This phosphatase from Devosia offers a binder a chemically mixed surface, where arginines and polar groups lie among hydrophobic side chains, partly on helices and partly on loops. A binder must cover the nonpolar patches while replacing the water it strips from the polar ones. Every structure and outcome here comes from computer prediction, with no laboratory measurement.

Target sequence: MSELFAPLTDGTGHPNRWPAAMLVCSQTEARRNGVEWAPSHIISIYGPESRYLGLPDFDQSRQLHSRFEDVVDPTAPGAPSTVHVEEVLRFVEGLPKDARLMIHCLQGRTRAAAIALGILAKTLPADKAGQTVFRSVAQASPNPLVVALFDRVLKLDGKLIKAGRKFPATGLRAAVA

Starting binder: MIEEIIEFLEKVKGELEEELAKVRELIAIPGHSYGEQFSLWDIEVYIEDMIFDAELAIKELRKMQ

Here is the predicted structure of the unmutated complex.
Amino acid sequence: MSELFAPLTDGTGHPNRWPAAMLVCSQTEARRNGVEWAPSHIISIYGPESRYLGLPDFDQSRQLHSRFEDVVDPTAPGAPSTVHVEEVLRFVEGLPKDARLMIHCLQGRTRAAAIALGILAKTLPADKAGQTVFRSVAQASPNPLVVALFDRVLKLDGKLIKAGRKFPATGLRAAVA
Amino acid sequence: MIEEIIEFLEKVKGELEEELAKVRELIAIPGHSYGEQFSLWDIEVYIEDMIFDAELAIKELRKMQ
Repeated sequence: MSELFAPLTDGTGHPNRWPAAMLVCSQTEARRNGVEWAPSHIISIYGPESRYLGLPDFDQSRQLHSRFEDVVDPTAPGAPSTVHVEEVLRFVEGLPKDARLMIHCLQGRTRAAAIALGILAKTLPADKAGQTVFRSVAQASPNPLVVALFDRVLKLDGKLIKAGRKFPATGLRAAVA
Repeated sequence: MIEEIIEFLEKVKGELEEELAKVRELIAIPGHSYGEQFSLWDIEVYIEDMIFDAELAIKELRKMQ
């Protein structure tokens, strides 16, 4: 169902490897395959009124729960803000060099993909981060509001927004649409 | 009766698998609006979760036998 996300670095454990592996997946994929993939840390994204359906016995000190809706209007109820982006950045700043980071939302294509794109942009040029997500997350459609918030907080001068615009808004590739 | 509950859940799982296939066929049809596409992907995952919940329930019931 969901693709495994290849690590950014060669896995040698050097300080510039970070995180050692990433997986972007749906809520169902996290539930079915989470134990086997053996995440060291999890970012779970779900709406403010949604019930968490994830890994029930996972160590909560290694899990970030982020509550925002999959919307693109910043004034909409439950819309993401820079607070959510800053929470993510603080969480990943504390990751050990050998971390295995799972990121999931409901479908794994919109909010989780945008979070992964933002995290990758800390260590990769924005266009390379975009290529990595495009190759690794099937039918990715990163939420453009979340992408814009990361671009702002990371001071990327629109470069991440530009990378995000290369994805179809519905997960459809430009050659299909 | 534990076995009767298991049989019911296996039937429910089978029916959900049939409906999941239909939802995936809908997803494959071109021309959905962005909102429709996102809703169909959400529905797909909700059905996948229901199937997994049935599997978990069956697993727990079988431990009681």

The 65-residue minibinder meets the target with its second helix, where all mutations lie unless noted. Each mutant is compared with the parent sequence, the best design up to that point.

## Mutant 1: Y34R, F38S, D49E

With Y34R, F38S and D49E, the binder is predicted to bind better. Tyr34 lay against target Ala169 and Thr170, whereas arginine hydrogen-bonds to Ser141 and touches Pro144. Ser38 trades phenylalanine's contact with target Thr110 for hydrogen bonds to Asp70 and Gln107. Glu49 keeps aspartate's bonds to target Gln27, Thr28 and Arg31 and also reaches the Thr28 backbone. The added polar pairing plausibly helps, though the three contributions cannot be separated. This becomes the parent sequence.

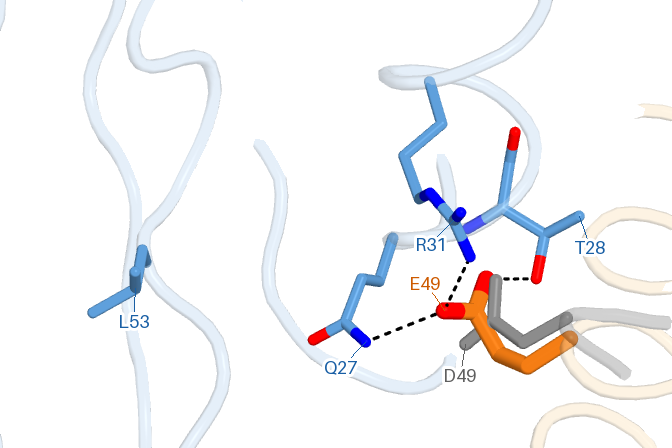
D49E near target Gln27, Thr28 and Arg31, with the old side chain gray, the new one orange and target residues blue. These views use one predicted model apiece and draw its polar contacts as dashes; the text goes by what most predictions agree on, which may be fewer bonds.

## Mutant 2: E49V, F52V

E49V and F52V come out far behind in the prediction. No reliable binding arrangement emerges. Valine cannot reproduce the hydrogen bonds and salt bridge of binder Glu49, and has less reach than Phe52, which rested on target Arg31 and Arg32. Either loss could matter.

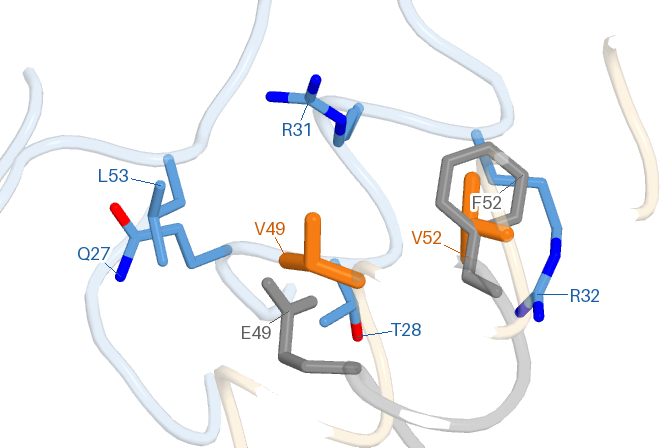
E49V and F52V beside target Gln27, Thr28, Arg31 and Arg32.

## Mutant 3: R34Y, S38N, F52L

The combination R34Y, S38N and F52L ranks worse. Tyr34 touches target Val72 and Pro144 but lacks arginine's bond to Ser141. Asn38 still bonds to target Asp70 and, through backbone, to Gln107, while Leu52 preserves the contacts with Arg31 and Arg32. The missing Ser141 bond is one possible cause.

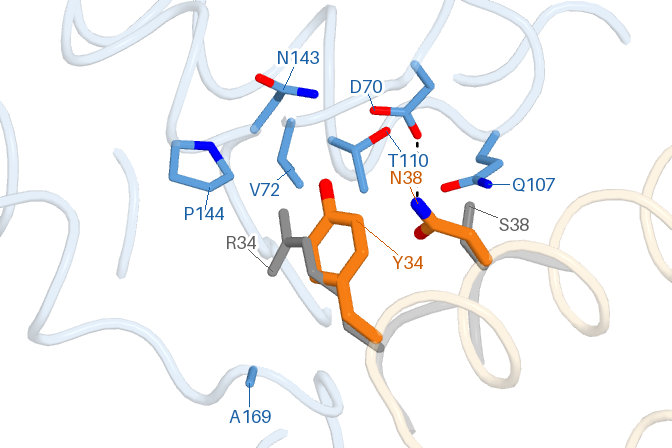
R34Y and S38N among target Asp70, Val72, Gln107 and Pro144.

## Mutant 4: R34Y, D42N, F52A

For R34Y, D42N and F52A, the predicted effect is negative. The binder shifts, and Tyr34 bonds to target Asp70 and Asn143 instead of Ser141. Asn42 stays against target Leu106 but loses the bond to Gln107, as does binder Ser38. Ala52 has no lasting contact. Tyrosine's new bonds apparently fail to offset these scattered losses.

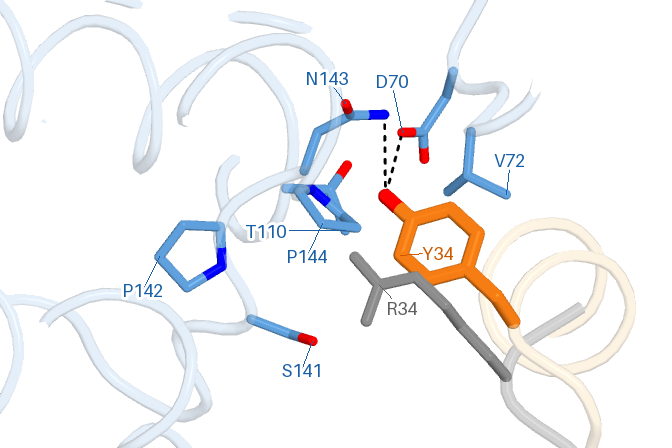
R34Y near target Asp70, Ser141, Asn143 and Pro144.

## Mutant 5: R34K, L56A

A binder carrying R34K and L56A ranks far worse. The model cannot place it with confidence. Leu56 only grazed target Arg31, so suspicion falls on position 34, where lysine keeps the charge but lacks arginine's broad hydrogen-bonding group. Leucine could also matter to the binder's own fold.

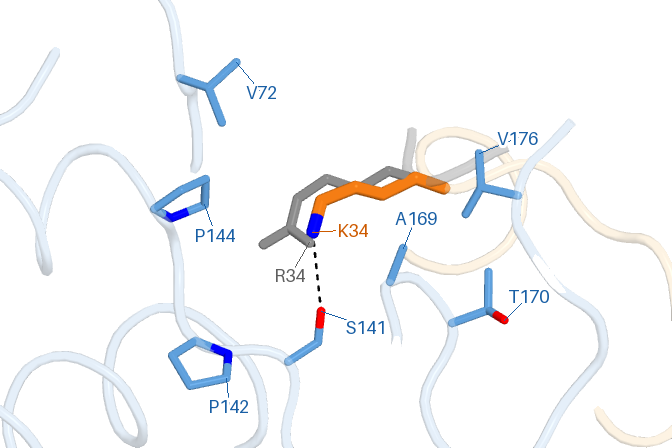
R34K near target Ser141 and Pro144.

## Mutant 6: R34L, L56Q

R34L with L56Q is predicted to bind far worse. Again the placement is uncertain. A leucine side chain cannot replace the hydrogen bond from binder Arg34 to target Ser141, but because Leu56 changes too, the cause remains ambiguous.

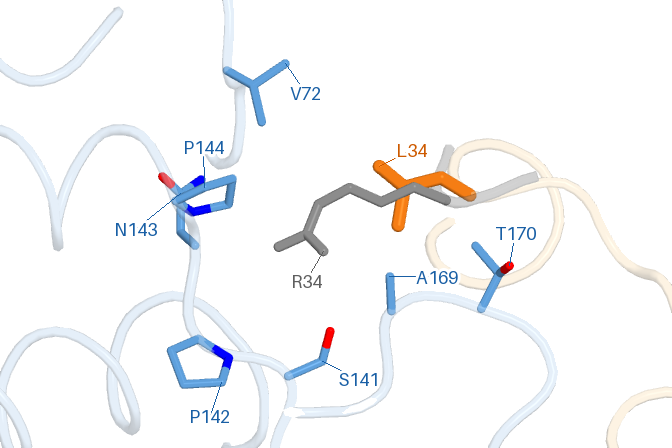
R34L near target Ser141 and Pro144.

## Mutant 7: E44D, V45I, E48N

Together, E44D, V45I and E48N come out behind in the prediction. Asp44, one carbon shorter than glutamate, loses the salt bridge to target Arg109. Ile45 still touches target Leu106 and Gln107, and Asn48 still touches Thr28. Farther away, binder Arg34 and Ser38 lose their bonds to target Ser141 and Asp70, so the cost may be spread along the helix.

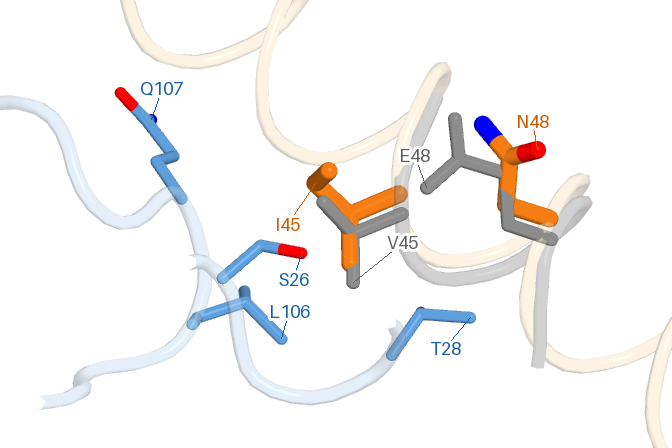
V45I and E48N beside target Thr28, Leu106 and Gln107.

## Mutant 8: Q37M, F52L

Q37M and F52L leave the ranking essentially unchanged. Met37 keeps glutamine's contact with target Thr170 and adds Leu172, while Leu52 covers Arg31 and Arg32 as phenylalanine did. An aromatic ring therefore seems dispensable at position 52. The parent sequence is retained.

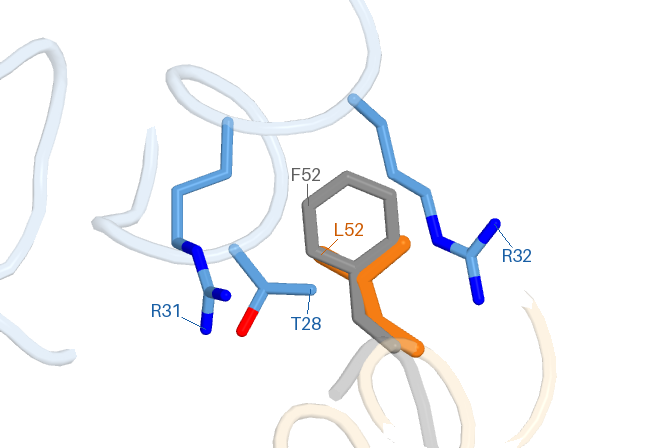
F52L beside target Thr28, Arg31 and Arg32.

## Mutant 9: V45A

The predicted effect of V45A is positive. Valine touched target Leu106 and Gln107, while alanine touches only Leu106, so contacts alone do not explain the gain. Alanine favors helices more than β-branched valine does, and may also fit a tight space better. The mutation enters the parent sequence.

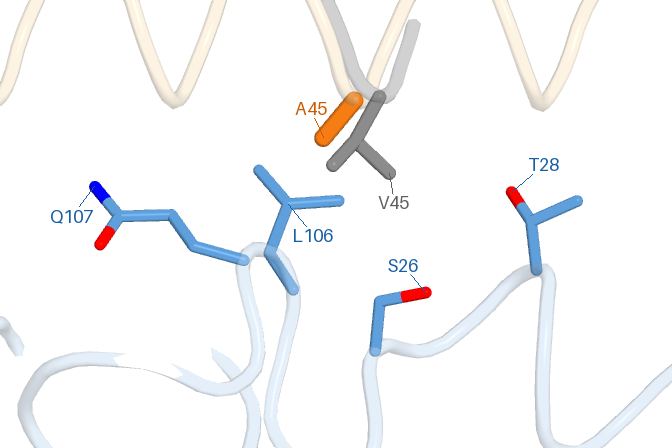
V45A next to target Leu106 and Gln107.

## Mutant 10: W41R, F52L

W41R and F52L come out ahead in the prediction. Tryptophan spread across target Gln107, Arg109, Thr110, Ser141, Thr170 and Gly171. Arg41 keeps the first two and hydrogen-bonds to Gln139, despite the like charge of Arg109. Leu52 adds target Thr28 to its arginine contacts. The binder loses Glu44's salt bridge and Ser38's bond to target Asp70, so neither appears essential. Since F52L was part of a neutral pair earlier, Arg41 is the likelier contributor, though it is not isolated. Both are carried forward.

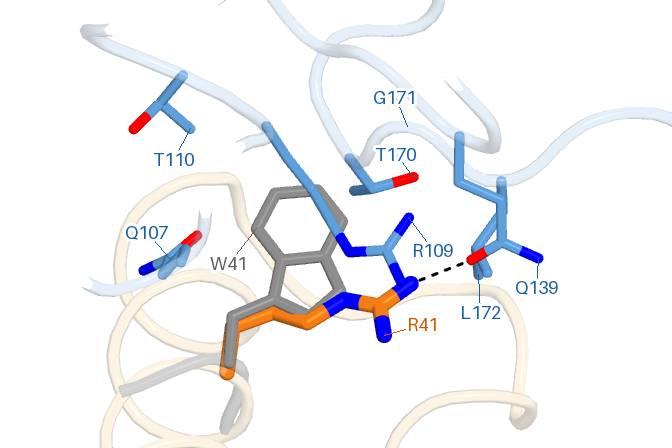
W41R among target Gln107, Arg109, Gln139 and Thr170.

## Mutant 11: Q37S, E48L

The pair Q37S and E48L ranks better. Each keeps its target neighbor, Thr170 for Ser37 and Thr28 for Leu48. Binder Arg41 gains a hydrogen bond to the target's Thr170 backbone, while Arg34 loses one to the Ala169 backbone. Serine may leave Arg41 more room, and leucine may suit threonine's methyl group better than glutamate does. Both join the parent sequence.

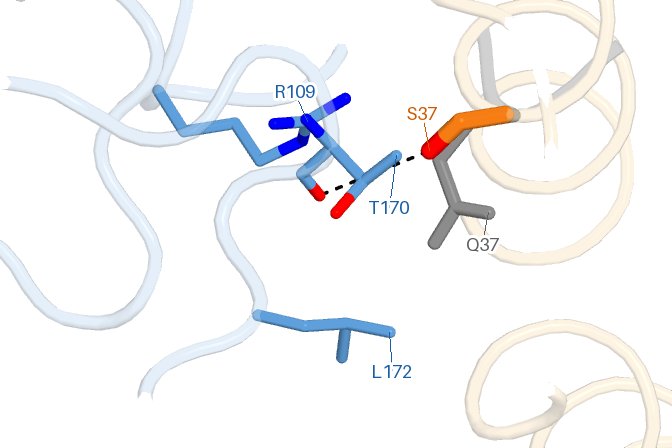
Q37S near target Arg109, Thr170 and Leu172.

## Mutant 12: I27K, E49Q

With I27K, in the first helix, and E49Q, predicted binding is far worse. The binder docks differently, and neither new residue holds a contact. Ile27 only brushed target Leu172, whereas Glu49 bonded to Gln27, Thr28 and Arg31. Glutamine has similar length but no charge, which points to the lost salt bridge without clearing I27K.

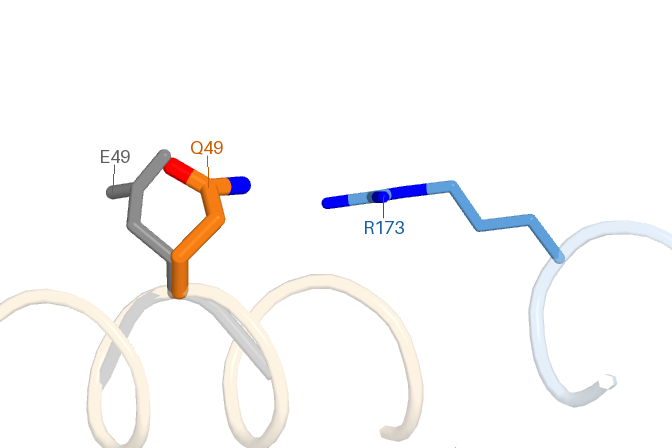
E49Q near target Arg173, with the old binder laid onto the new pose.

## Mutant 13: S37W

S37W alone ranks far worse. Serine touched only target Thr170, while tryptophan also reaches Arg109, Thr110 and Ser141 and bonds to the Thr170 backbone. However, binder Arg34 swaps its Ser141 bond for one to that residue's backbone and leaves Pro144, and Arg41 no longer rests against target Gln139. The bulky ring probably crowds both arginines.

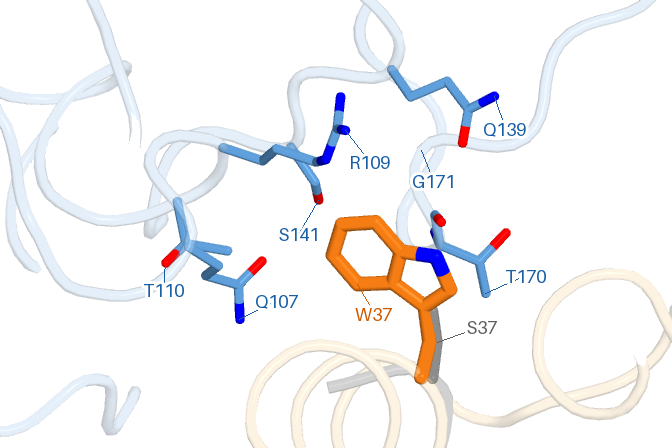
S37W among target Arg109, Thr110, Ser141 and Thr170.

## Mutant 14: R34Y, A45V, E49D

Restoring three starting residues through R34Y, A45V and E49D has a strongly negative predicted effect. Tyr34 bonds to target Asp70 and Asn143 in place of Ser141, and Val45 again touches Gln107. Asp49 keeps the salt bridge to target Arg31 but misses the Thr28 backbone. The result fits the earlier preferences without apportioning the cost.

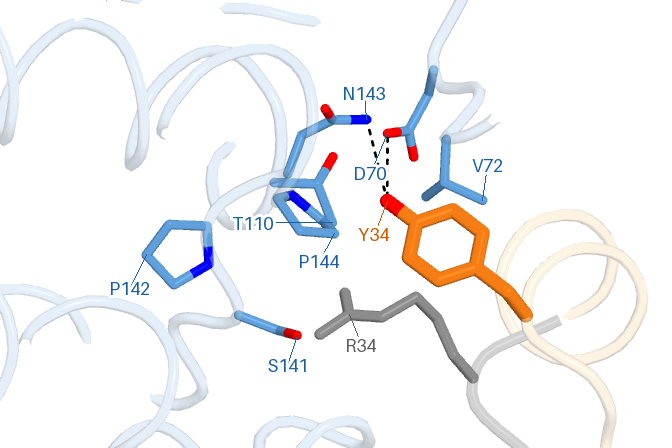
R34Y beside target Asp70, Val72, Asn143 and Pro144.

## Mutant 15: S38E, L48I

S38E and L48I fall far behind in the prediction. The binder takes a different position, losing Ser38's bonds to target Gln107 and Leu48's contact with Thr28. Glutamate would bring bulk and negative charge near target Asp70, and isoleucine is less favorable in a helix, so either could contribute.

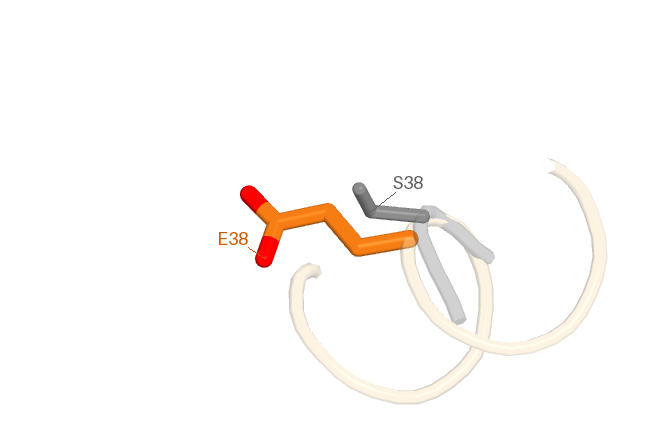
S38E, with the old binder laid onto the new pose and no target residue close enough to draw.

## Mutant 16: R34I, A45R

The mutant with R34I and A45R is predicted to bind far worse. It yields no trustworthy complex. Isoleucine cannot supply Arg34's bond to target Ser141, and arginine puts a long, charged chain where alanine met target Leu106.

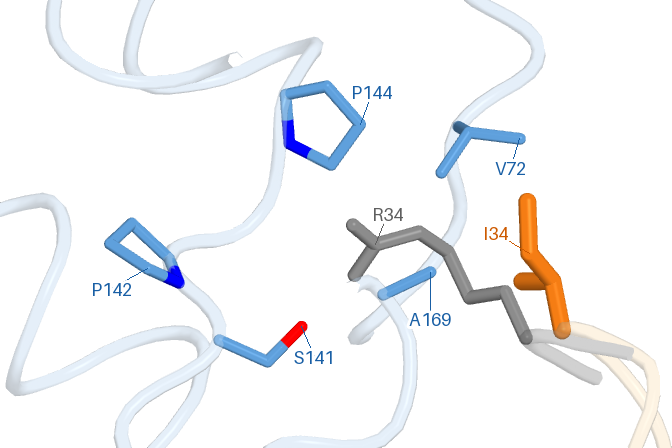
R34I near target Ser141, Pro144 and Ala169, with the mutant laid onto the earlier design's pose.

## What the target favors

The best design is mutant 11, which ranks far better than the start and has a confidently predicted interface.

Final binder: MIEEIIEFLEKVKGELEEELAKVRELIAIPGHSRGESSSLRDIEAYILEMILDAELAIKELRKMQ

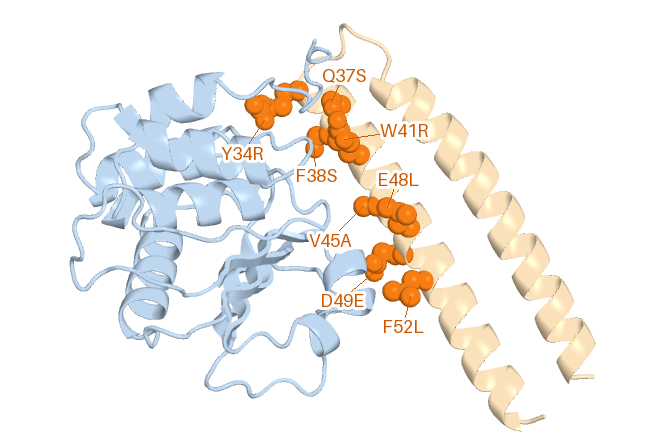
The final complex, with the target pale blue, the binder pale orange and side chains that differ from the start as orange spheres.

The predictions favor a helix with polar anchors at both ends of its binding face. Toward the target's loops, binder Arg34 bonds to Ser141, Arg41 to Gln139 and the Thr170 backbone, and Ser38 and Asp42 to Gln107. Toward the target's helix, binder Glu49 engages Gln27, Thr28 and Arg31, while Asp53 and Glu55, never varied, pair with Arg31 and Arg32.

Around these anchors, the favored binder has small side chains at positions 37, 38 and 45, with Ala45 and Tyr46 against target Leu106, and leucines at 48 and 52 over target Thr28 and the neighboring arginines. The predictions argue most directly against tryptophan at 37 and valine at 45. They also discourage replacing Arg34, removing the charge at 49, placing glutamate at 38 or shrinking 52 below leucine, although those changes were always made alongside others.